# Interface edits in an antibody Fv directed at a bacterial transcriptional regulator

The starting design was an antibody Fv modelled against a transcriptional regulator from Pseudomonadota, with both variable domains touching the target. Structures and outcomes alike came from computation and had no experimental confirmation.

Target sequence, possibly one domain of the protein: MNSNIRGACLQPAGPHFQRPSGDEVREVLHLAGFTAGQASRAVGLGAQGDRTVRRWISEESAIPYACWALLCEFAGLGCIWKSD

Starting design: VH: EVQLLESGGGLVQPGGSLRLSCAASGFTFSSFMMSWVRQAPGKGLEWVSSINQDGSYKYYADSVKGRFTISRDNSKNTLYLQMNSLRAEDTAVYYCARMPNMMFLNRGDTDVWGQGTTVTVSS VL: QAVLTQPASLSASPGASASLTCTLRSGISVGRYNVYWYQQKPGSPPQYLLRYSSHSLKQQGSGVPSRFSGSKDASANAGILLISGLQSEDEADYYCMIRHTTDIVFGGGTKLTVL

Backbone model:
Amino acid sequence: MNSNIRGACLQPAGPHFQRPSGDEVREVLHLAGFTAGQASRAVGLGAQGDRTVRRWISEESAIPYACWALLCEFAGLGCIWKSD
Amino acid sequence: EVQLLESGGGLVQPGGSLRLSCAASGFTFSSFMMSWVRQAPGKGLEWVSSINQDGSYKYYADSVKGRFTISRDNSKNTLYLQMNSLRAEDTAVYYCARMPNMMFLNRGDTDVWGQGTTVTVSS
Amino acid sequence: QAVLTQPASLSASPGASASLTCTLRSGISVGRYNVYWYQQKPGSPPQYLLRYSSHSLKQQGSGVPSRFSGSKDASANAGILLISGLQSEDEADYYCMIRHTTDIVFGGGTKLTVL
Repeated sequence: MNSNIRGACLQPAGPHFQRPSGDEVREVLHLAGFTAGQASRAVGLGAQGDRTVRRWISEESAIPYACWALLCEFAGLGCIWKSD
Repeated sequence: EVQLLESGGGLVQPGGSLRLSCAASGFTFSSFMMSWVRQAPGKGLEWVSSINQDGSYKYYADSVKGRFTISRDNSKNTLYLQMNSLRAEDTAVYYCARMPNMMFLNRGDTDVWGQGTTVTVSS
Repeated sequence: QAVLTQPASLSASPGASASLTCTLRSGISVGRYNVYWYQQKPGSPPQYLLRYSSHSLKQQGSGVPSRFSGSKDASANAGILLISGLQSEDEADYYCMIRHTTDIVFGGGTKLTVL
């Protein structure tokens, strides 16, 4: 499968930002080299944070912007909160 | 010791095909994103393709999209590049590379590159 | 316009410093990206030197001497590789790289000559 993260997900918070899909969250974890547990610790989630990350991927919960932005930085996609 | 060894290069006519292999050893192959990078004679580095840890995500440079296919077999610790519809501009040394882990606090990570395999596309 | 632009060549004396630039295309801000640096000697594959995003988000490659360092010049929209205390073995080609979207992009490379 050839997959790209949409540019609209790589924007500063505001009217041009669109929340990533669960598949886009999964892709960012793979680019960063993270398991769900590693992602949980990287963004500062507490006990059972790996379950929270899996819920973002399944779309049972929406990923918070700050967590998404940190994961994008770890994945090498840059500091999405900054303007180009 | 960590090693990557490319093979499968050679001389081929335009329109031909080749399959490159990269044998990995000395590390947990399935834990790393892998890439192909090429270098034409006397020229700079050009990224060709990357594949994630389990092969579910594949990325291609525009210049090779539709002609090249990256794959991996984690049970054999091997990365592949299937190159079809070859052109003269595909002539290069092809390197297999392990991309470093991007984790926030991971210090001392290093990429690993093979010594390359040469592909020559000539009439 | 190329995404990353590097000067083709640079010369500096032993013991001096060299400042190698990697300029991003207009519309792509250096402040937003990790800038990776690689060294390549003739007949050898490239070797990773370091990456730089900010003072707090940087990484030195394993075994890379501390005289190699990264920075950014925001006014020039450029990543910088600084090599201090130049030695003859630093003579090599140097490439910068970023991940732009999901693609990996290399600069054209700078040949550093140590005179």

Binder residues carry the prefix H: (heavy chain) or L: (light chain), and target residues carry none. Numbering is sequential along each chain and follows no antibody scheme.

CDR-H2 lay against the target's N-terminus and the helix bearing Glu27, His30 and Leu31, while CDR-H3 set H:Met102 against Phe74 and H:Met103 against Phe34. The light chain covered the C-terminal region from Glu73 onward, where L:Arg32 formed a salt bridge with Asp84. Each candidate was built from, and compared with, the best design so far, called the template.

1. With serine in place of H:Asn52 and alanine in place of H:Met103, binding was expected to increase relative to the starting design. H:Ser52 rested against His30, to which the asparagine had hydrogen-bonded. H:Ala103 kept the contact with Phe34, added Gly33 and formed a main-chain hydrogen bond with Ala32. In CDR-H2, H:Gln53 gained packing against His30, and Arg26 gained a salt bridge with H:Asp54 and a hydrogen bond with H:Ser56. Smaller side chains may have let both loops settle closer, although neither edit was tested alone. Both were carried forward as the new template.

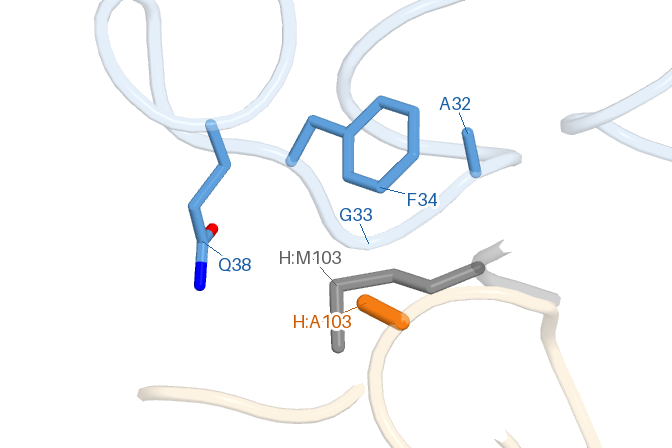
Alanine in place of H:Met103 is shown beside target Ala32, Gly33 and Phe34, with the old side chain gray, the new one orange and target residues blue. The close-ups each come from a single predicted structure, whose polar contacts are dashed; the description keeps to bonds found in a majority of the models.

2. Tyrosine in place of L:Ser29 and histidine in place of L:Thr102 sent predicted binding far below that of the template. In CDR-L1, the serine had packed against Asp84 and bonded to it through its backbone, whereas the tyrosine only grazed Ser83 and Asp84. In CDR-L3, the histidine exchanged a hydrogen bond to Asn4 for one to Ser3 and lay against Ser3 and Ile5. Hydrogen bonds from L:Arg32 to the Lys82 backbone and from L:Tyr33 to Asp84 also disappeared, suggesting a looser hold on the target's tail. Neither edit was kept.

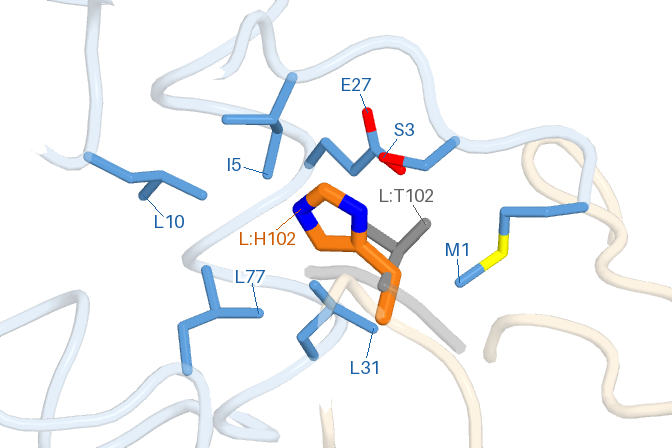
Histidine in place of L:Thr102 is shown with target residues including Ser3, Ile5 and Leu77.

3. Bearing threonine in place of H:Asn101 and histidine in place of L:Arg32, the binder was predicted to bind much less strongly. The threonine hydrogen-bonded to the Ala32 backbone, where the asparagine of CDR-H3 had made only light contact. The histidine preserved the bonds to the Cys79 and Lys82 backbones, but lost the one to Leu10 and replaced the Asp84 salt bridge with a hydrogen bond. L:Ser29 and L:Tyr33 also lost their bonds to Asp84. A shorter, mostly neutral side chain probably suited this acidic tail poorly. The template was retained.

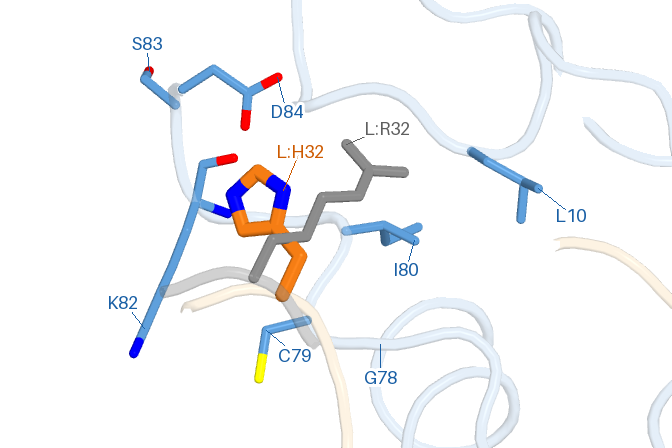
Histidine in place of L:Arg32 is shown with target Leu10, Cys79, Lys82 and Asp84.

4. Tyrosine in place of H:Met102 and leucine in place of L:Thr102 did essentially nothing to computed binding. The tyrosine reached Phe34 as well as Phe74. The leucine gave up the hydrogen bond to Asn4 and packed against Asn4, Ile5 and Leu77. The added nonpolar contact may have only offset the lost polar one, and the edits were not adopted.

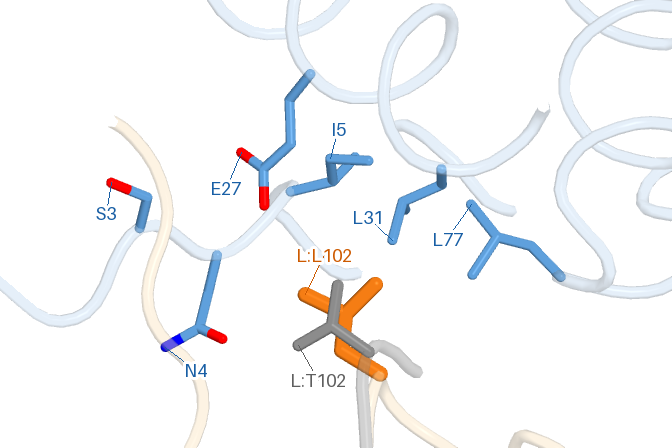
Leucine in place of L:Thr102 is shown with target Asn4, Ile5 and Leu77.

5. With methionine in place of H:Asn101 and histidine in place of L:Thr102, binding was expected to decrease. Like the asparagine, the methionine made only glancing contacts, in its case with Leu31 and Phe74. The histidine left Asn4 to pack against and hydrogen-bond with Ser3 and Ile5, and L:Arg32 gained contact with Ile80. However, CDR-H2 lost the packing of H:Gln53 against His30, the H:Ser56 bond to Arg26 and the H:Tyr57 bond to the Asp23 backbone. These losses plausibly outweighed the gains, and the template stood.

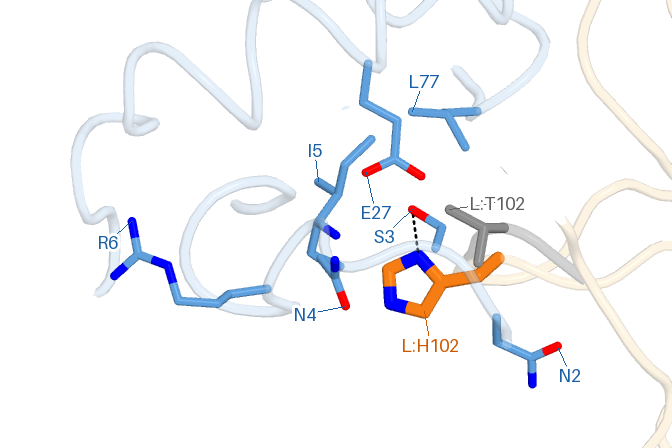
Histidine in place of L:Thr102 is shown beside target Ser3, Asn4 and Ile5.

6. Histidine in place of both H:Gln53 and L:Asn34 brought predicted binding down. H:His53 still lay against His30 but lacked the glutamine's hydrogen bond to its backbone. L:His34 packed against Glu73 and bonded to its backbone, where the asparagine had bonded to the side chain. H:Asp54 gained a hydrogen bond to His30, but H:Tyr57 lost its bonds to Asp23 and L:Tyr33 its bond to Asp84. The rings may have fitted these polar networks less well than the amides. Both edits were dropped.

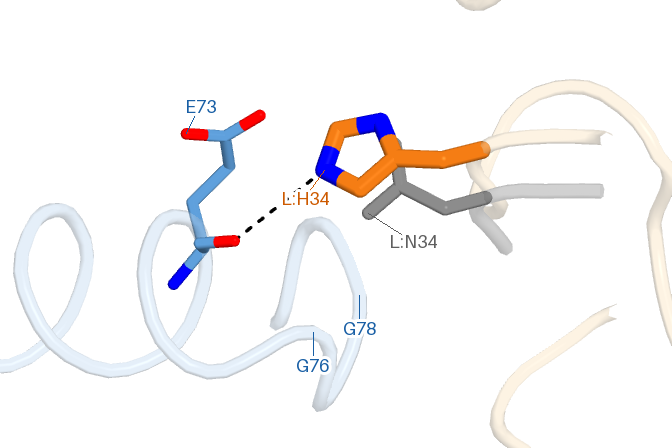
Histidine in place of L:Asn34 is shown with target Glu73, Gly76 and Gly78.

7. Carrying histidine in place of H:Tyr59 and tyrosine in place of L:Arg32, the binder was predicted to bind far more weakly. In the template, H:Tyr59 hydrogen-bonded to Glu27 and lay against Glu27 and Leu31, while L:Arg32 linked Leu10, Cys79, Lys82 and Asp84. The candidate could not be placed reliably on the target, so its contacts were unknown. Disturbing an anchor on each chain at once was a plausible cause. The template was unchanged.

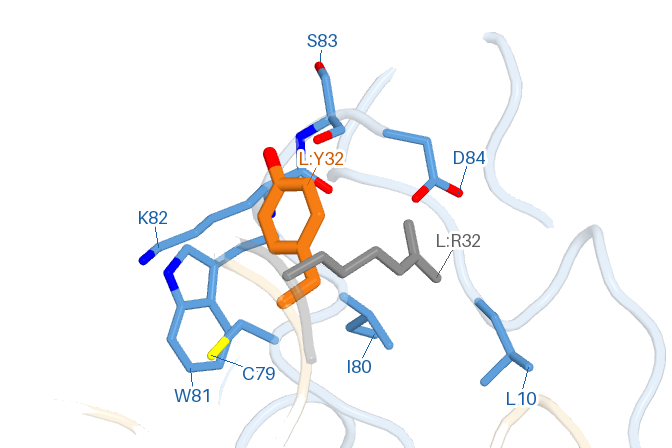
Tyrosine in place of L:Arg32 is shown laid onto the template's pose, near target Leu10, Cys79, Lys82 and Asp84.

8. The computed effect of isoleucine in place of H:Lys58 and arginine in place of H:Met102 was to improve binding. The isoleucine, like the lysine, only brushed the target's N-terminus, but nearby Asn2 gained a hydrogen bond with the H:Tyr60 backbone and packing with H:Lys65. The arginine lay against both Phe34 and Phe74, where a cationic group could interact favorably with aromatic rings. Tyrosine had reached the same pair in candidate 4 with no net benefit, so that reach alone did not explain the gain, and neither edit could be credited separately. The L:Tyr33 bond to Asp84 was lost. Both edits entered the template.

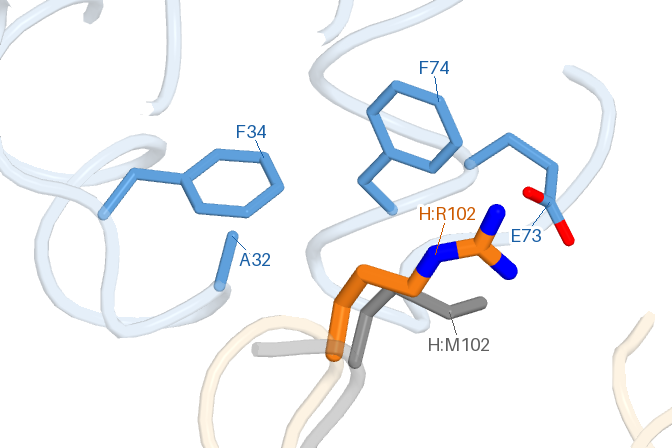
Arginine in place of H:Met102 is shown with target Ala32, Phe34, Glu73 and Phe74.

9. With phenylalanine in place of H:Tyr57 and lysine in place of H:Asn106, binding was expected to fall relative to the new template. The ring still packed against Arg26, Glu27 and His30 and now touched Ser3, but without the hydroxyl it made no hydrogen bonds to Asp23 or Arg26. The H:Asp54 salt bridge to Arg26 and the H:Lys65 contact with Asn2 also went. Neither residue at H:106 contacted the target steadily. A weakened polar network around Arg26 may have been responsible, and the edits were discarded.

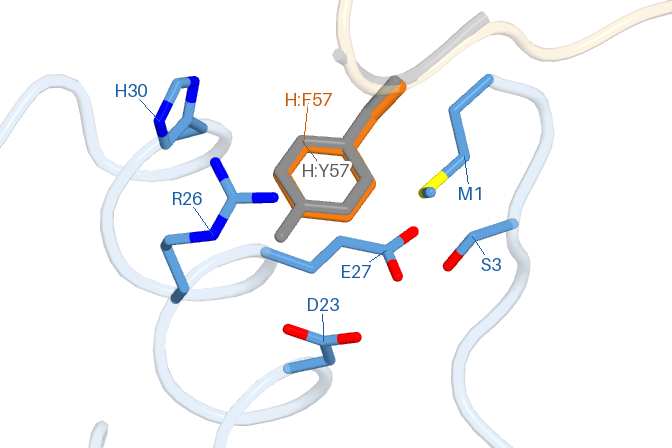
Phenylalanine in place of H:Tyr57 is shown with target Asp23, Arg26, Glu27 and His30.

10. Lysine in place of H:Gln53 and leucine in place of H:Asn101 lowered predicted binding. The lysine stayed against His30 but lost the bond to its backbone. The asparagine had packed against Ala32 in this template, whereas the leucine only skimmed Ala75 and Gly76. CDR-H3 appeared to shift, with H:Arg102 meeting Ala32 and H:Ala103 engaging Phe74. Meanwhile H:Met33 lost its packing against Leu31, H:Ser52 its packing against His30 and H:Asp54 its salt bridge, suggesting a poorer fit along that helix. Neither edit was kept.

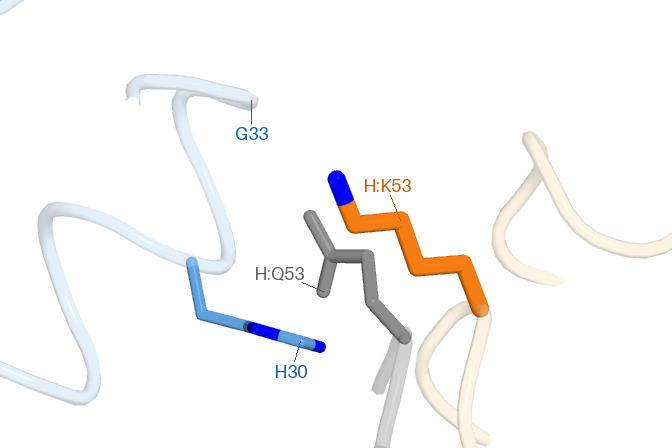
Lysine in place of H:Gln53 is shown with target His30 and Gly33.

11. Bearing lysine in place of H:Gln53 and aspartate in place of L:His55, the binder was modelled as binding much less strongly. The lysine again lacked the bond to the His30 backbone. H:Tyr57 lost its packing against Asp23, and Ala32 lost its packing with H:Asn101 and its main-chain bond with H:Ala103. Position L:55, in CDR-L2, had no stable target contact before or after, so the contacts did not show what part the aspartate played. The template was retained.

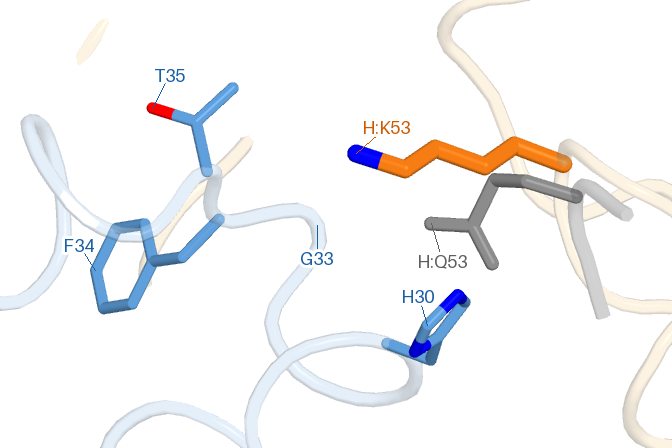
Lysine in place of H:Gln53 is shown with target His30, Gly33, Phe34 and Thr35.

12. The predicted effect of phenylalanine in place of H:Tyr57 and glutamine in place of L:Arg99 was to reduce binding. The phenylalanine kept most of the ring's packing, but lost Asp23 and the hydrogen bond to Arg26. In CDR-L3, the arginine had covered Gly76 and Leu77, and the shorter glutamine reached only Gly76. Either change could have contributed, and neither was adopted.

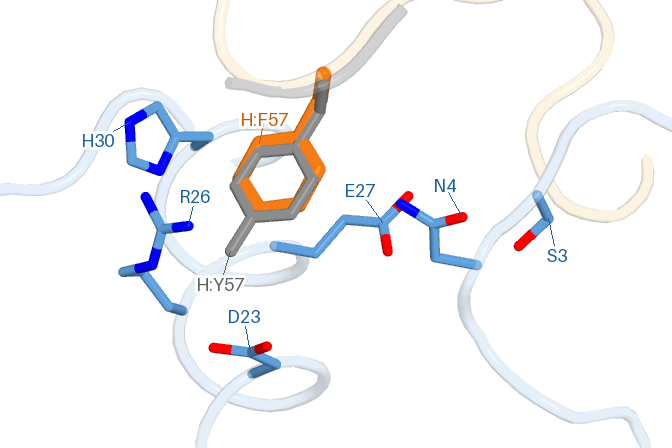
Phenylalanine in place of H:Tyr57 is shown among target Ser3, Asn4, Asp23, Arg26, Glu27 and His30.

13. With threonine in place of H:Tyr59 and lysine in place of L:Arg32, binding was expected to decrease sharply. As in candidate 7, no dependable bound arrangement emerged. Threonine was probably too short to cover Asn2, Ser3, Glu27 and Leu31 as the tyrosine had. Lysine kept the positive charge but lacked the guanidinium group, which can bond to several partners at once. The two effects could not be separated, and the template stood.

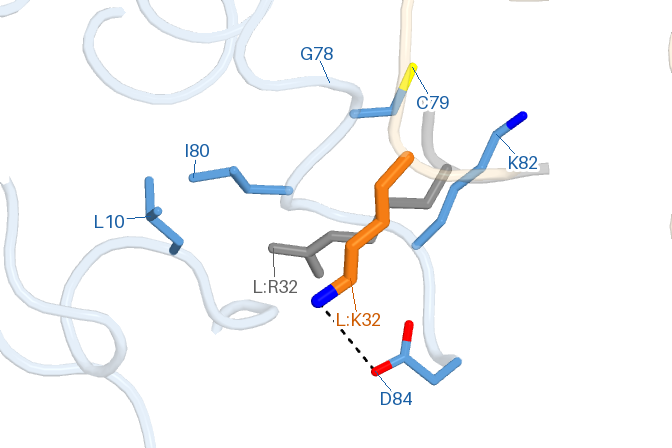
Lysine in place of L:Arg32 is shown with target Leu10, Cys79, Lys82 and Asp84.

14. Phenylalanine in place of H:Tyr57 and leucine in place of H:Met99 moved computed binding down. The ring packed against Ser3, Arg26, Glu27 and His30, again without hydrogen bonds to Asp23 or Arg26. Position H:99, in CDR-H3, made no consistent target contact with either side chain. The missing hydroxyl was the visible explanation, although an indirect effect of the leucine remained possible. Both edits were dropped.

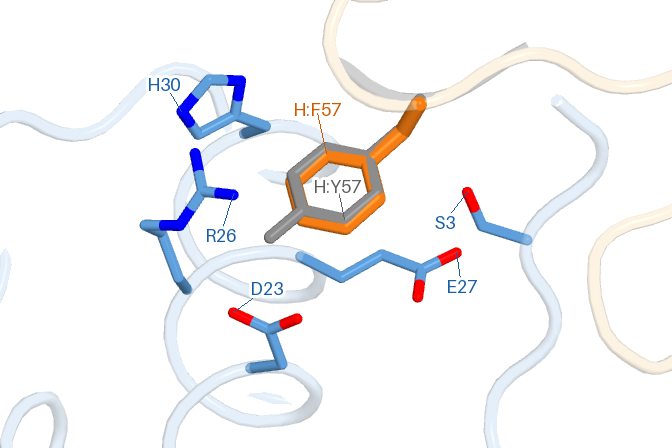
Phenylalanine in place of H:Tyr57 is shown beside target Ser3, Asp23, Arg26, Glu27 and His30.

15. Carrying phenylalanine in place of H:Tyr57 and leucine in place of H:Phe104, the binder was predicted to bind with about unchanged strength. The tyrosine's hydrogen bonds were lost again, as was the H:Lys65 contact with Asn2, and neither residue at H:104 engaged the target steadily. This time, H:Gln53 gained a hydrogen bond to the His30 side chain and H:Ile58 a main-chain bond with Met1. These may have compensated, suggesting that the hydroxyl was useful but not indispensable. The template was unchanged.

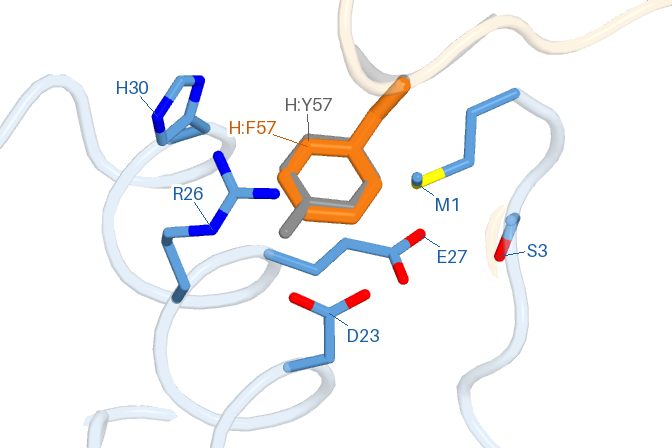
Phenylalanine in place of H:Tyr57 is shown with target Met1, Ser3, Asp23, Arg26, Glu27 and His30.

16. The modelled effect of leucine in place of L:Ser53 and glycine in place of L:Thr101 was to reduce binding. In CDR-L2, the leucine packed against Glu73 and Cys79, which the serine had only grazed. In CDR-L3, the glycine kept a faint contact with Leu77 but none with Leu10. L:Arg32 gained packing against Cys79 and Asp84, yet H:Tyr60 and H:Lys65 lost their contacts with Asn2, and H:Asn101 its packing against Ala32. Closer light-chain contact may have come at the heavy chain's expense. Neither edit was kept.

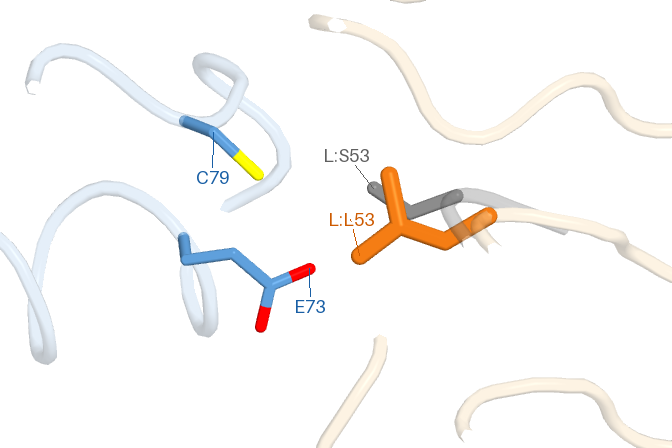
Leucine in place of L:Ser53 is shown with target Glu73 and Cys79.

## The resulting design

The best design was candidate 8, which carried serine in place of H:Asn52, isoleucine in place of H:Lys58, arginine in place of H:Met102 and alanine in place of H:Met103, with the light chain unchanged. Its predicted binding was far better than that of the starting design, and its interface was modelled with moderate confidence.

Final design: VH: EVQLLESGGGLVQPGGSLRLSCAASGFTFSSFMMSWVRQAPGKGLEWVSSISQDGSYIYYADSVKGRFTISRDNSKNTLYLQMNSLRAEDTAVYYCARMPNRAFLNRGDTDVWGQGTTVTVSS VL: QAVLTQPASLSASPGASASLTCTLRSGISVGRYNVYWYQQKPGSPPQYLLRYSSHSLKQQGSGVPSRFSGSKDASANAGILLISGLQSEDEADYYCMIRHTTDIVFGGGTKLTVL

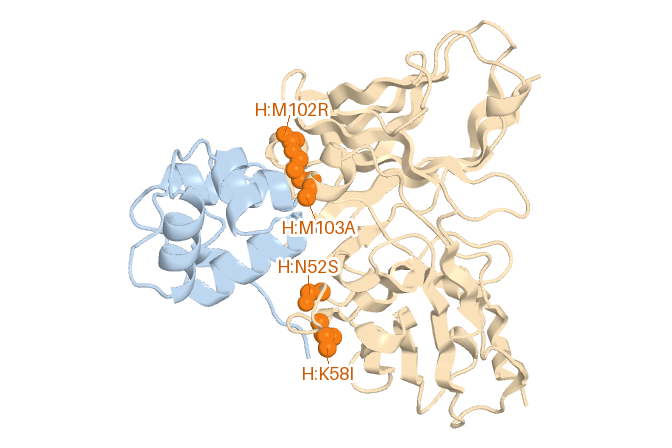
The whole final complex is shown with the target pale blue, the binder pale orange and the side chains that differ from the start as orange spheres.

## What the predictions favored

Along the target helix from Asp23 to Leu31, the predictions favored a CDR-H2 that combined aromatic packing with hydrogen bonding. Tyrosines at H:57 and H:59 engaged Asp23, Arg26 and Glu27, glutamine at H:53 bonded to the His30 backbone, and H:Asp54 and H:Ser56 held Arg26. Small residues at H:52 and H:103 were favored as a pair, apparently allowing a close approach to His30 and Ala32. Arginine at H:102, against Phe34 and Phe74, was favored together with isoleucine at H:58.

At the target's C-terminal end, the predictions favored arginine at L:32, with the length, hydrogen-bond donors and charge to link Leu10, Lys82 and Asp84. It was supported by a small serine at L:29, by L:Asn34 and L:Arg51 at Glu73, and by the long side chain of L:Arg99 over Gly76 and Leu77.

Every candidate that replaced L:Arg32, H:Tyr59, H:Gln53 or H:Asn101, or put histidine at L:102, had weaker predicted binding, as did most that removed the H:Tyr57 hydroxyl. Because all edits came in pairs, these were patterns rather than isolated effects. Overall, the predictions argued against larger side chains that added local packing while established hydrogen bonds and salt bridges were lost elsewhere.